# Side-chain preferences of a nanobody against a Sphingopyxis DUF736 protein

The target was a DUF736 domain-containing protein from Sphingopyxis. Its site consisted mostly of β-strands, where glycines, alanines and aliphatic side chains lay among polar and charged residues.

Target sequence: MAAIGIVSGTIDKGFVGQIRTLSIRAAIEIRANRSKSADVQPDYRIWSDDVEIGAGWIRFSETSGKRYVSLNFAAPEFGPRRIYANLGRAAGQDRDDVFAILWNPVD

Starting nanobody (VHH) sequence: EVQLVESGGGLVQPGRSLTLSCAASGFTGPIVLEGWYRQAPGKQRELVAAIIIGFIFYADSVKGRFTISRDNAKNSIYLQMNSLRPEDTALYYCAAKILRDLSRKYWGQGTQVTVSS

Predicted complex (target, then binder):
């Protein structure tokens, strides 16, 4: 999986960081959705300034039982299809609050 | 209490340079974003340059002309603005976010930069 960005934060508070691909550089916030009332609603909404560009969900690994954050990006800059990613370990980082945005090109 | 104090704004001719400074105090944990926004009359506030989790971001409109830097000993960030254009005229704000409370962004009072003949 390719890293397309980096963020800092926690599952409970949300995340701040940036997307860094060859063609897209955007500061982003992955904001906790405090008004969530149903499982189908996202746990996070992803913003760049005043523009919503995606959503996120807290998932559980069936193997480990650990929580992880799944993201999708849906805005014209990403093309006509959604871009899927997970937050995962950031290479070369020893801080517990820093995560890579790991692009998943397989649907 | 977190405080951000900008300085260095002024009136300059096109093609000239300015350096903005932002002195910070009162941080109570790791900084995840620190940088500069600007707001021109009649426009929305926009992020110009920032250090986000140790990585530098520039808006396309200033890339190659502006440089952000940090002096850890002085707890300050700077914006070196070269080759200034009339469209850079704006109120420039220093801003920061701290890991402890990501829902809150701290702002300075702003410093005016005016680029005109």
């Amino acid at each position: 999986m390719a890293a397309i960005g980096i963020v800092s934060g926690t599952i409970d508070k949300g995340f701040v960081g940036q997307i860094r691909t060859l063609s897209i550089r955007a500061a982003i916030e992955i904001r906790a959705n405090r008004s969530k009332s149903a499982d189908v609603q996202p746990d996070y909404r992803i913003w760049s300034d005043d523009v919503e560009i995606g959503a996120g969900w807290i998932r559980f690994s069936e193997t480990s039982g650990k929580r992880y954050v799944s993201l999708n990006f849906a805005a014209p800059e990403f093309g006509p299809r959604r871009i899927y990613a997970n937050l995962g370990r950031a290479a070369g980082q020893d801080r517990d609050d820093v995560f890579a945005i790991l692009w998943n090109p397989v649907d | 209490e977190v405080q951000l104090v900008e300085s260095g704004g002024g009136l300059v001719q096109p093609g000239r340079s300015l350096t903005l400074s932002c002195a910070a105090s009162g941080f109570t944990g790791p900084i995840v974003l620190e940088g500069w926004y600007r707001q021109a009359p009649g426009k929305q506030r926009e992020l110009v340059a920032a250090i986000i989790i140790g990585f530098i971001f520039y808006a396309d409109s200033v890339k190659g002309r502006f440089t952000i830097s940090r002096d850890n000993a002085k707890n300050s960030i700077y914006l070196q603005m070269n080759s200034l254009r009339p469209e850079d005229t704006a109120l420039y704000y220093c801003a920061a976010k701290i890991l402890r409370d990501l829902s809150r962004k701290y702002w300075g009072q702003g410093t005016q930069v005016t680029v005109s003949s």

All structures and binding outcomes here were computational predictions, not measurements. Residues are numbered sequentially along each chain, without an antibody numbering scheme. Each trial made one substitution in the parent, meaning the best design up to that point, and was compared with it.

## CDR3 and CDR1 around the target's Gly9 and Val16

The first trial put histidine in place of Leu99 in CDR3, and predicted affinity decreased sharply. Leucine had rested against the target's Gly9 and Asp97, whereas the variant could not be placed on the target with confidence. Glycine leaves the strand backbone exposed, and a flat, polar imidazole may have covered it less well than leucine.

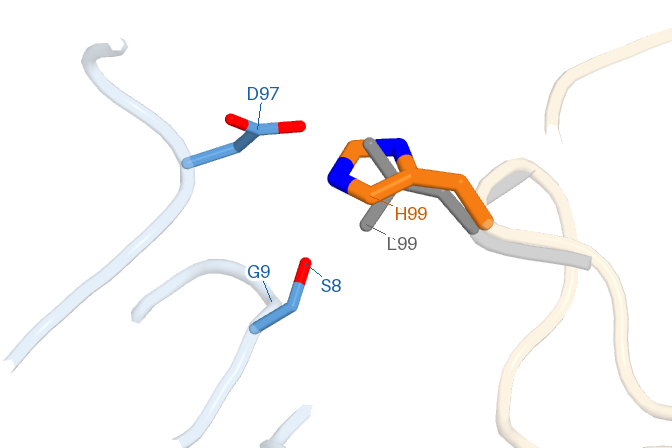
Histidine in place of Leu99, with the old side chain gray, the new one orange, and the target's Ser8, Gly9 and Asp97 blue. Dashes in these pictures mark polar contacts in a single prediction; the discussion ignores those that don't recur across predictions.

Phenylalanine in place of Leu102, also in CDR3, ranked far worse. The parent's leucine lay against the target's Phe15 and Val16, and no reliable complex emerged with the ring there. Both side chains are hydrophobic, so size or shape was the likelier problem.

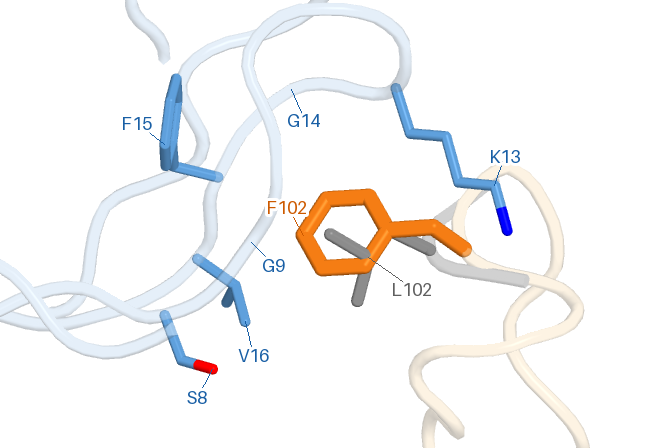
Phenylalanine in place of Leu102, near the target's Gly14, Phe15 and Val16.

In CDR1, glutamine in place of Val32 greatly reduced predicted binding. Valine had contacted the target's Ser8 and Val16, but the variant's position was uncertain. A longer side chain ending in an amide probably fitted poorly where a compact, nonpolar one had sat.

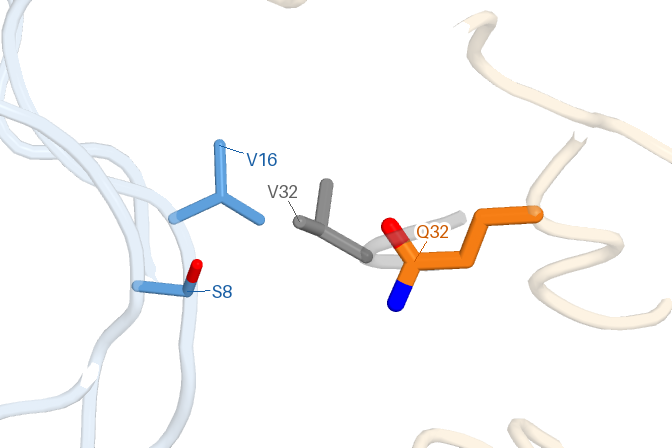
Glutamine in place of Val32, overlaid on the parent's pose beside the target's Ser8 and Val16.

Tyrosine in place of Pro30 underperformed badly in silico. This CDR1 proline had only grazed the target's Arg95, so the lost contact hardly explained why the variant had no dependable binding mode. Proline may have helped shape the loop, or tyrosine may have been too bulky.

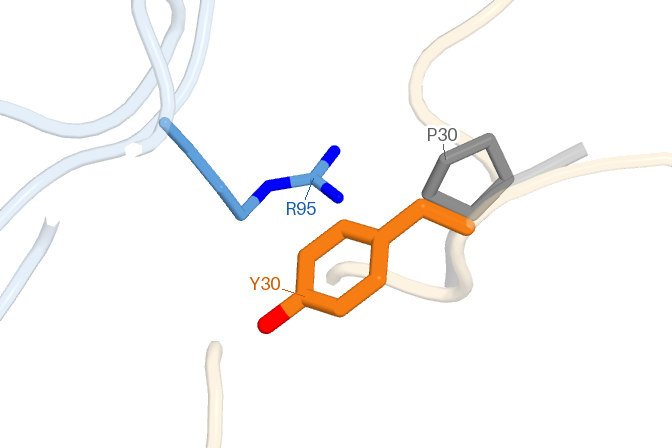
Tyrosine in place of Pro30, near the target's Arg95.

With glutamine in place of Leu102, predicted affinity decreased steeply. Leucine's packing against the target's Phe15 and Val16 gave way to an unresolved arrangement. An amide is costly to bury without hydrogen-bond partners, which those nonpolar side chains could not supply, and that plausibly contributed.

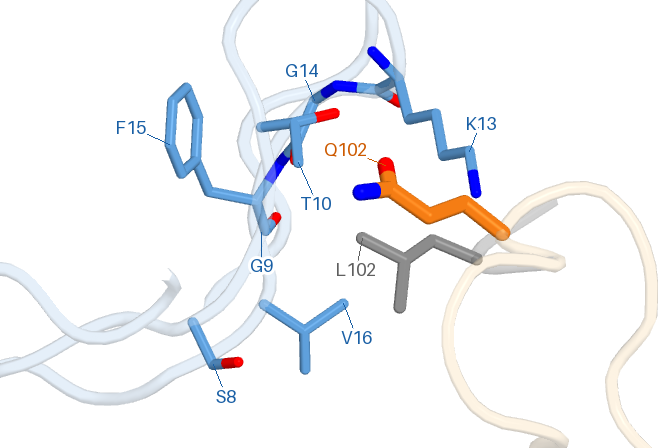
Glutamine in place of Leu102, superimposed on the parent's pose by the target's Gly14, Phe15 and Val16.

## CDR2 along the target's Gly17, Gln18 and Ala27

Threonine in place of Ile52 ranked far below the parent. Isoleucine had covered the target's Gly17 and Ala27, and the variant found no convincing placement. Threonine retains the β-branch but is shorter and more polar, so it probably made a poorer cover for these small residues.

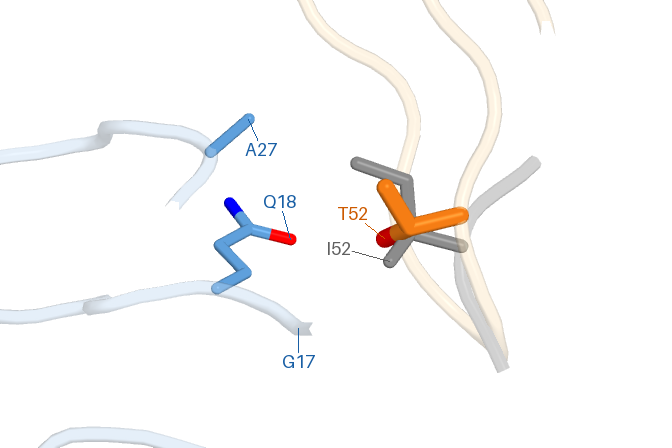
Threonine in place of Ile52, opposite the target's Gly17, Gln18 and Ala27.

Leucine in place of Phe55 improved predicted binding, and this variant became the parent. Phenylalanine had leaned on the target's Ile6 and made a backbone hydrogen bond to Gln18. Leucine kept the bond but lost the Ile6 contact, so its contacts alone did not explain the gain. The smaller side chain may have let CDR2 settle more comfortably, since the binder's Ile52 now also touched the target's Gln18.

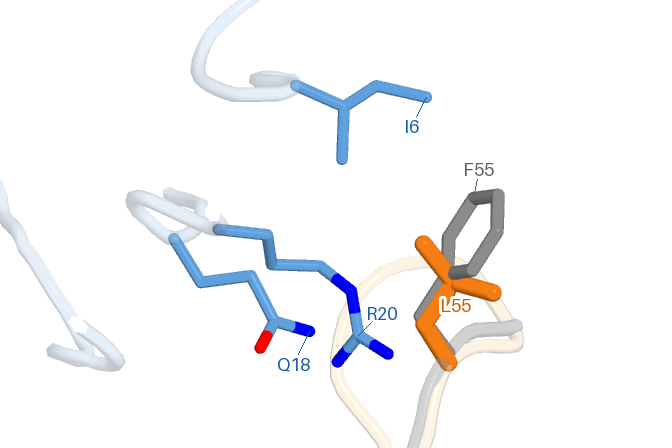
Leucine in place of Phe55, with the target's Ile6, Gln18 and Arg20.

Valine in place of Ile52 was expected to hurt binding severely. In the new parent, isoleucine spanned the target's Gly17, Gln18 and Ala27, while with valine the docking became unreliable. Valine is nonpolar and just one carbon smaller, which suggested that reach mattered here and that polarity was not the whole explanation for threonine's result.

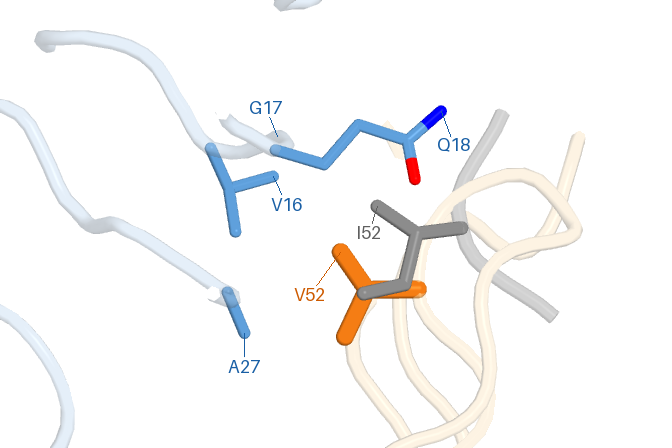
Valine in place of Ile52, facing the target's Val16, Gly17, Gln18 and Ala27.

Tyrosine in place of Phe57 left predicted binding essentially unchanged. Either ring lay against the target's Arg25 and Ala26, and the added hydroxyl gained no evident partner. The shared aromatic ring seemed to do the work, and the parent kept phenylalanine.

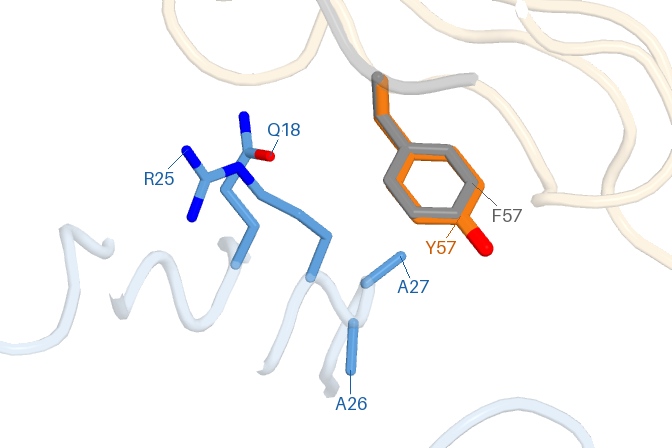
Tyrosine in place of Phe57, beside the target's Arg25, Ala26 and Ala27.

## The CDRs across the target's Lys13 to Gln18 stretch

Arginine in place of Leu33, in CDR1, caused a large decrease in predicted affinity. Leucine had touched the target's Val16, and the variant yielded no trustworthy complex. A long, charged side chain was presumably a poor match for that nonpolar contact, even with the target's acidic Glu29 in the vicinity.

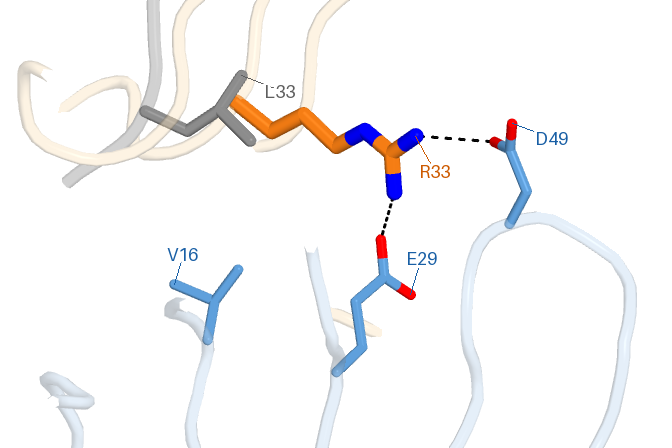
Arginine in place of Leu33, with the target's Val16, Glu29 and Asp49.

The trial with tryptophan in place of Arg100 ranked much worse. In this parent, the CDR3 arginine merely brushed the target's Lys13, yet replacing it left the whole binding geometry in doubt. So light a contact did not account for the result, though a bulky indole might have disturbed the loop carrying the binder's Leu99 and Leu102.

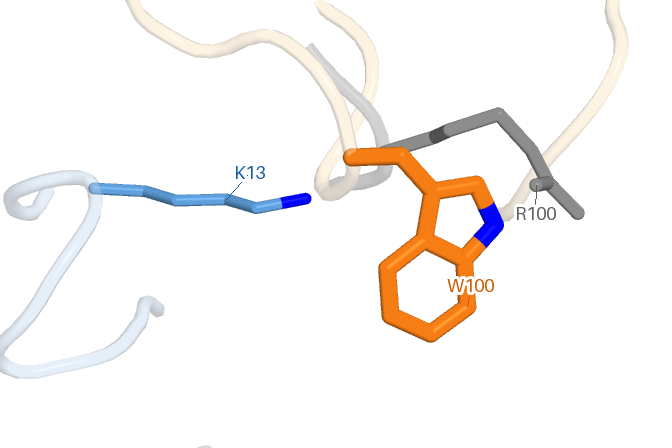
Tryptophan in place of Arg100, near the target's Lys13.

Leucine in place of Ile52 strongly underperformed the parent in silico. Isoleucine's fit over the target's Gly17, Gln18 and Ala27 had no well-defined counterpart in the variant. The two residues are isomers, so the position of the branch appeared to matter. Taken with threonine and valine, this pointed to a need for both isoleucine's length and its shape.

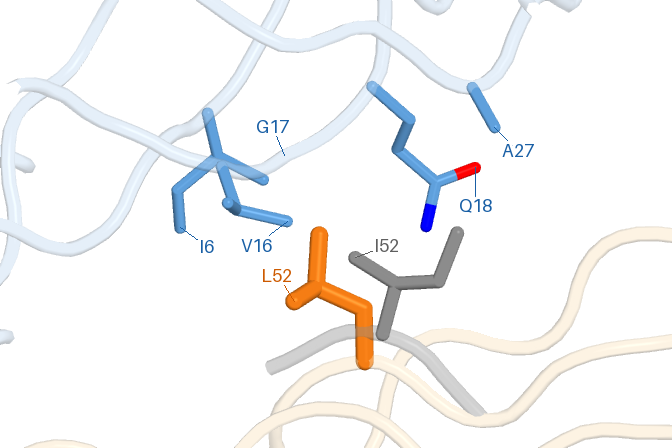
Leucine in place of Ile52, laid onto the parent's pose by the target's Gly17, Gln18 and Ala27.

With tyrosine in place of Leu99, predicted binding was greatly reduced. Leucine had contacted the target's Gly9 and Asp97 and, in this parent, formed a backbone hydrogen bond to Lys13. Tyrosine's contacts could not be assigned reliably. As with histidine, a flat ring bearing a polar group seemed ill suited to this spot.

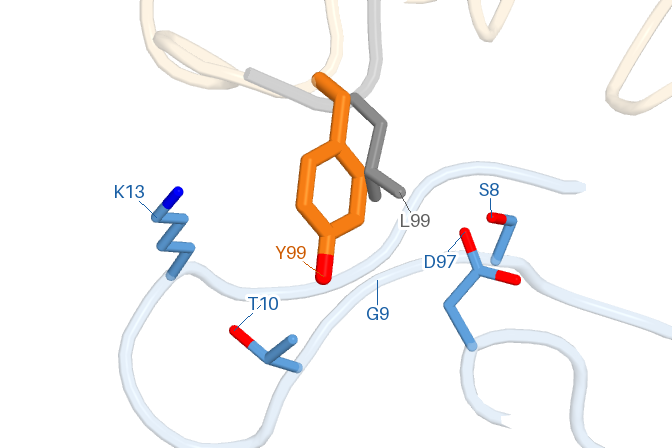
Tyrosine in place of Leu99, among the target's Gly9, Lys13 and Asp97.

Lysine in place of Arg100 ranked about level with the parent and was not carried forward. Arginine's glancing contact with the target's Lys13 became a backbone hydrogen bond, without apparent benefit. Such a bond needs no particular side chain, and either long, flexible, positive residue appeared acceptable.

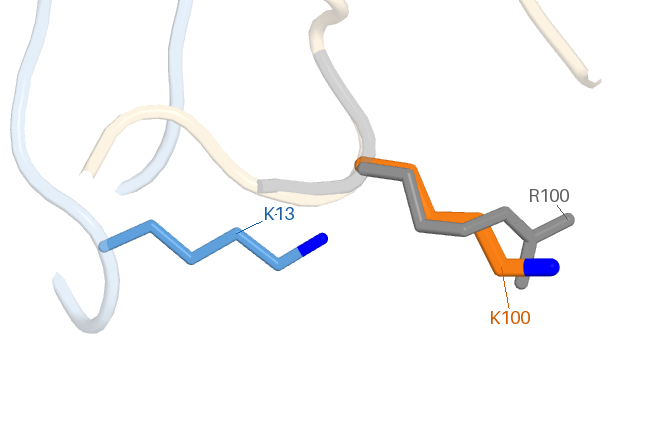
Lysine in place of Arg100, next to the target's Lys13.

Tyrosine in place of Leu102 was expected to hurt considerably. Where leucine had nestled against the target's Phe15 and Val16, the variant gave no credible arrangement. Both aromatic replacements and glutamine had now fared poorly, suggesting a space suited to a medium-sized aliphatic group.

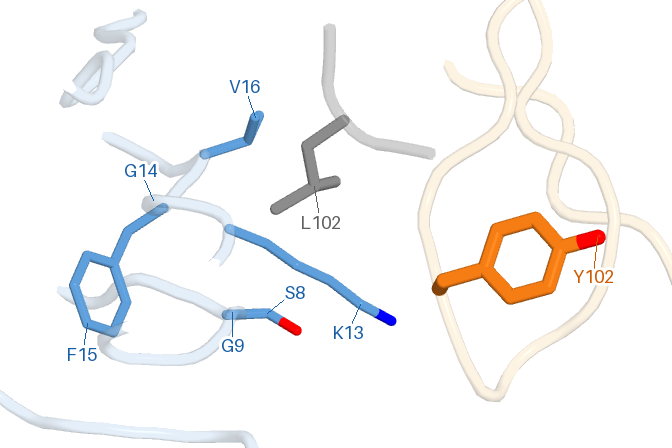
Tyrosine in place of Leu102, overlaid on the parent's pose near the target's Gly14, Phe15 and Val16.

## CDR1 beside the target's Arg95 loop

Aspartate in place of Pro30 decreased predicted affinity, so proline stayed. The faint contact with the target's Arg95 became a salt bridge, but the new carboxylate also sat close to the target's Asp97, and the binder's Val32 lost its contact with the target's Ser8. Like-charge repulsion and looser CDR1 packing probably outweighed the new ion pair.

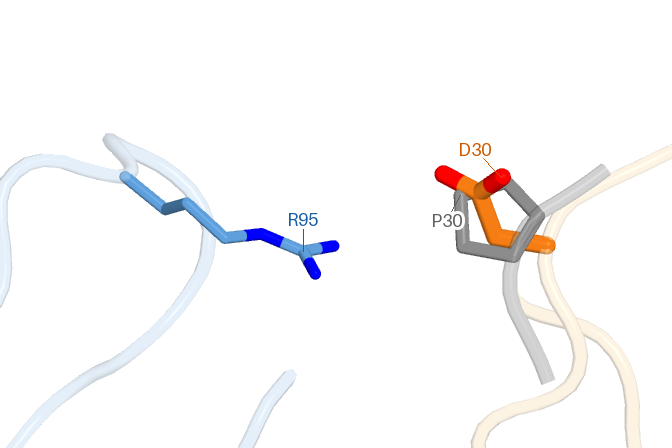
Aspartate in place of Pro30, beside the target's Arg95.

## CDR2 from the target's Arg25 across to Ile6

Glycine in place of Phe57 ranked far worse. The ring had lain along the target's Arg25 and Ala26, and without it the nanobody had no clear placement. Glycine removes the packing surface and also loosens the backbone. Either effect could have mattered, and both were consistent with tyrosine being tolerated.

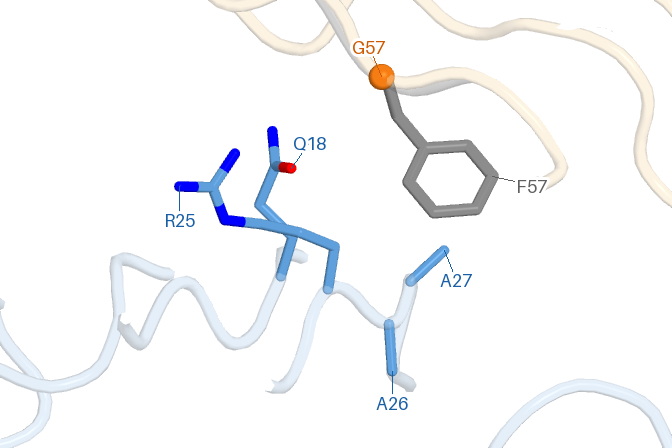
Glycine in place of Phe57, superimposed on the parent's pose with the target's Arg25, Ala26 and Ala27.

Proline in place of Ile56 outperformed the parent in silico and was carried forward alongside Leu55. Both residues made a backbone hydrogen bond to the target's Arg20, which proline can still accept through its carbonyl. No new contact explained the gain, but the ring may have held CDR2 in a shape suited to that bond.

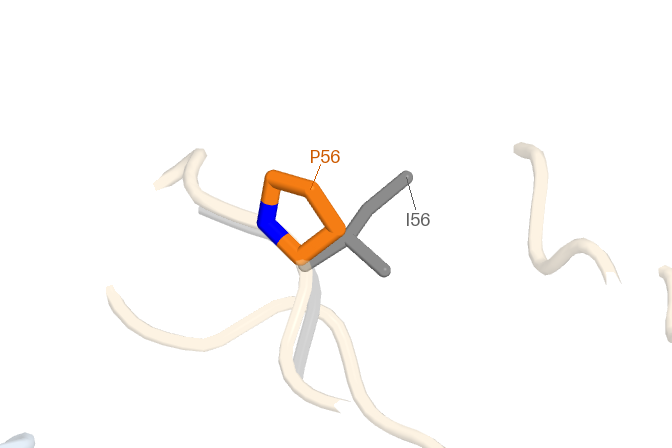
Proline in place of Ile56, with no target residue close enough to be drawn.

With valine in place of Ile53, predicted affinity increased, and the substitution was kept. Valine met the same target residues as isoleucine had: Ile6, Val7, Ser8 and Val98. The unchanged partners left the cause open, although a smaller β-branched side chain may have fitted this largely hydrophobic patch with less crowding. The same exchange had been heavily penalized next door at position 52.

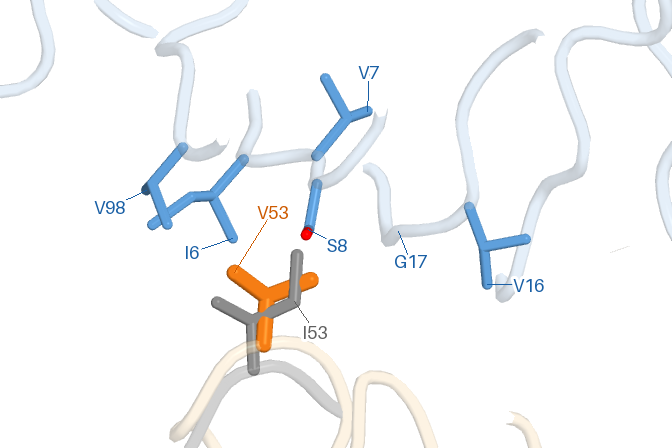
Valine in place of Ile53, among the target's Ile6, Val7, Ser8 and Val98.

## The interface as a whole

The best design combined leucine in place of Phe55, proline in place of Ile56 and valine in place of Ile53, all in CDR2. It ranked far better than the start, and its interface was predicted with confidence.

Final nanobody sequence: EVQLVESGGGLVQPGRSLTLSCAASGFTGPIVLEGWYRQAPGKQRELVAAIIVGLPFYADSVKGRFTISRDNAKNSIYLQMNSLRPEDTALYYCAAKILRDLSRKYWGQGTQVTVSS

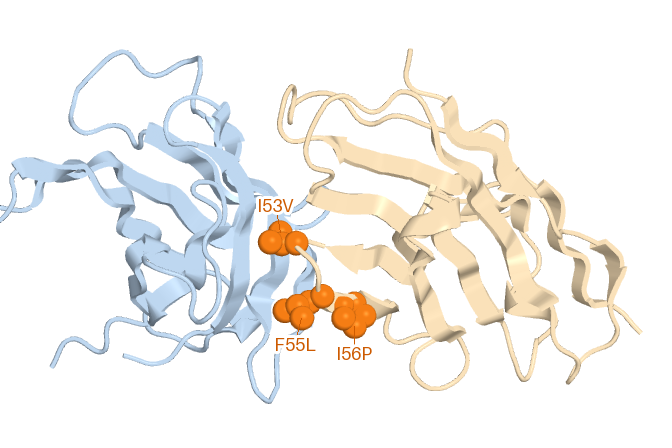
The whole final complex, with the target pale blue, the binder pale orange and the side chains that differ from the start as orange spheres.

The predictions favored closely fitted aliphatic side chains over the target's strands. In CDR2, that meant isoleucine at 52 over the target's Gly17, Gln18 and Ala27, valine at 53 by its Ile6 and Val98, and leucine at 55, which in the final complex rested against its Arg20. Backbone hydrogen bonds joined Ile52 and Leu55 to the target's Gln18, and the preferred proline at 56 to its Arg20. Position 57 suited an aromatic ring, either phenylalanine or tyrosine.

Elsewhere, the favored binder kept Val32, Leu33 and Leu102 around the target's Val16, Leu99 over its Gly9, proline at 30, and arginine or lysine at 100. The binder's Lys97 formed a modelled salt bridge with the target's Glu29, though no trial tested its importance.

The predictions argued against polar or charged replacements at the aliphatic contacts, aromatic rings at 30, 99, 100 or 102, removal of the ring at 57, and an acidic residue at 30 near the target's Asp97. At position 52, they disfavored even isoleucine's closest relatives.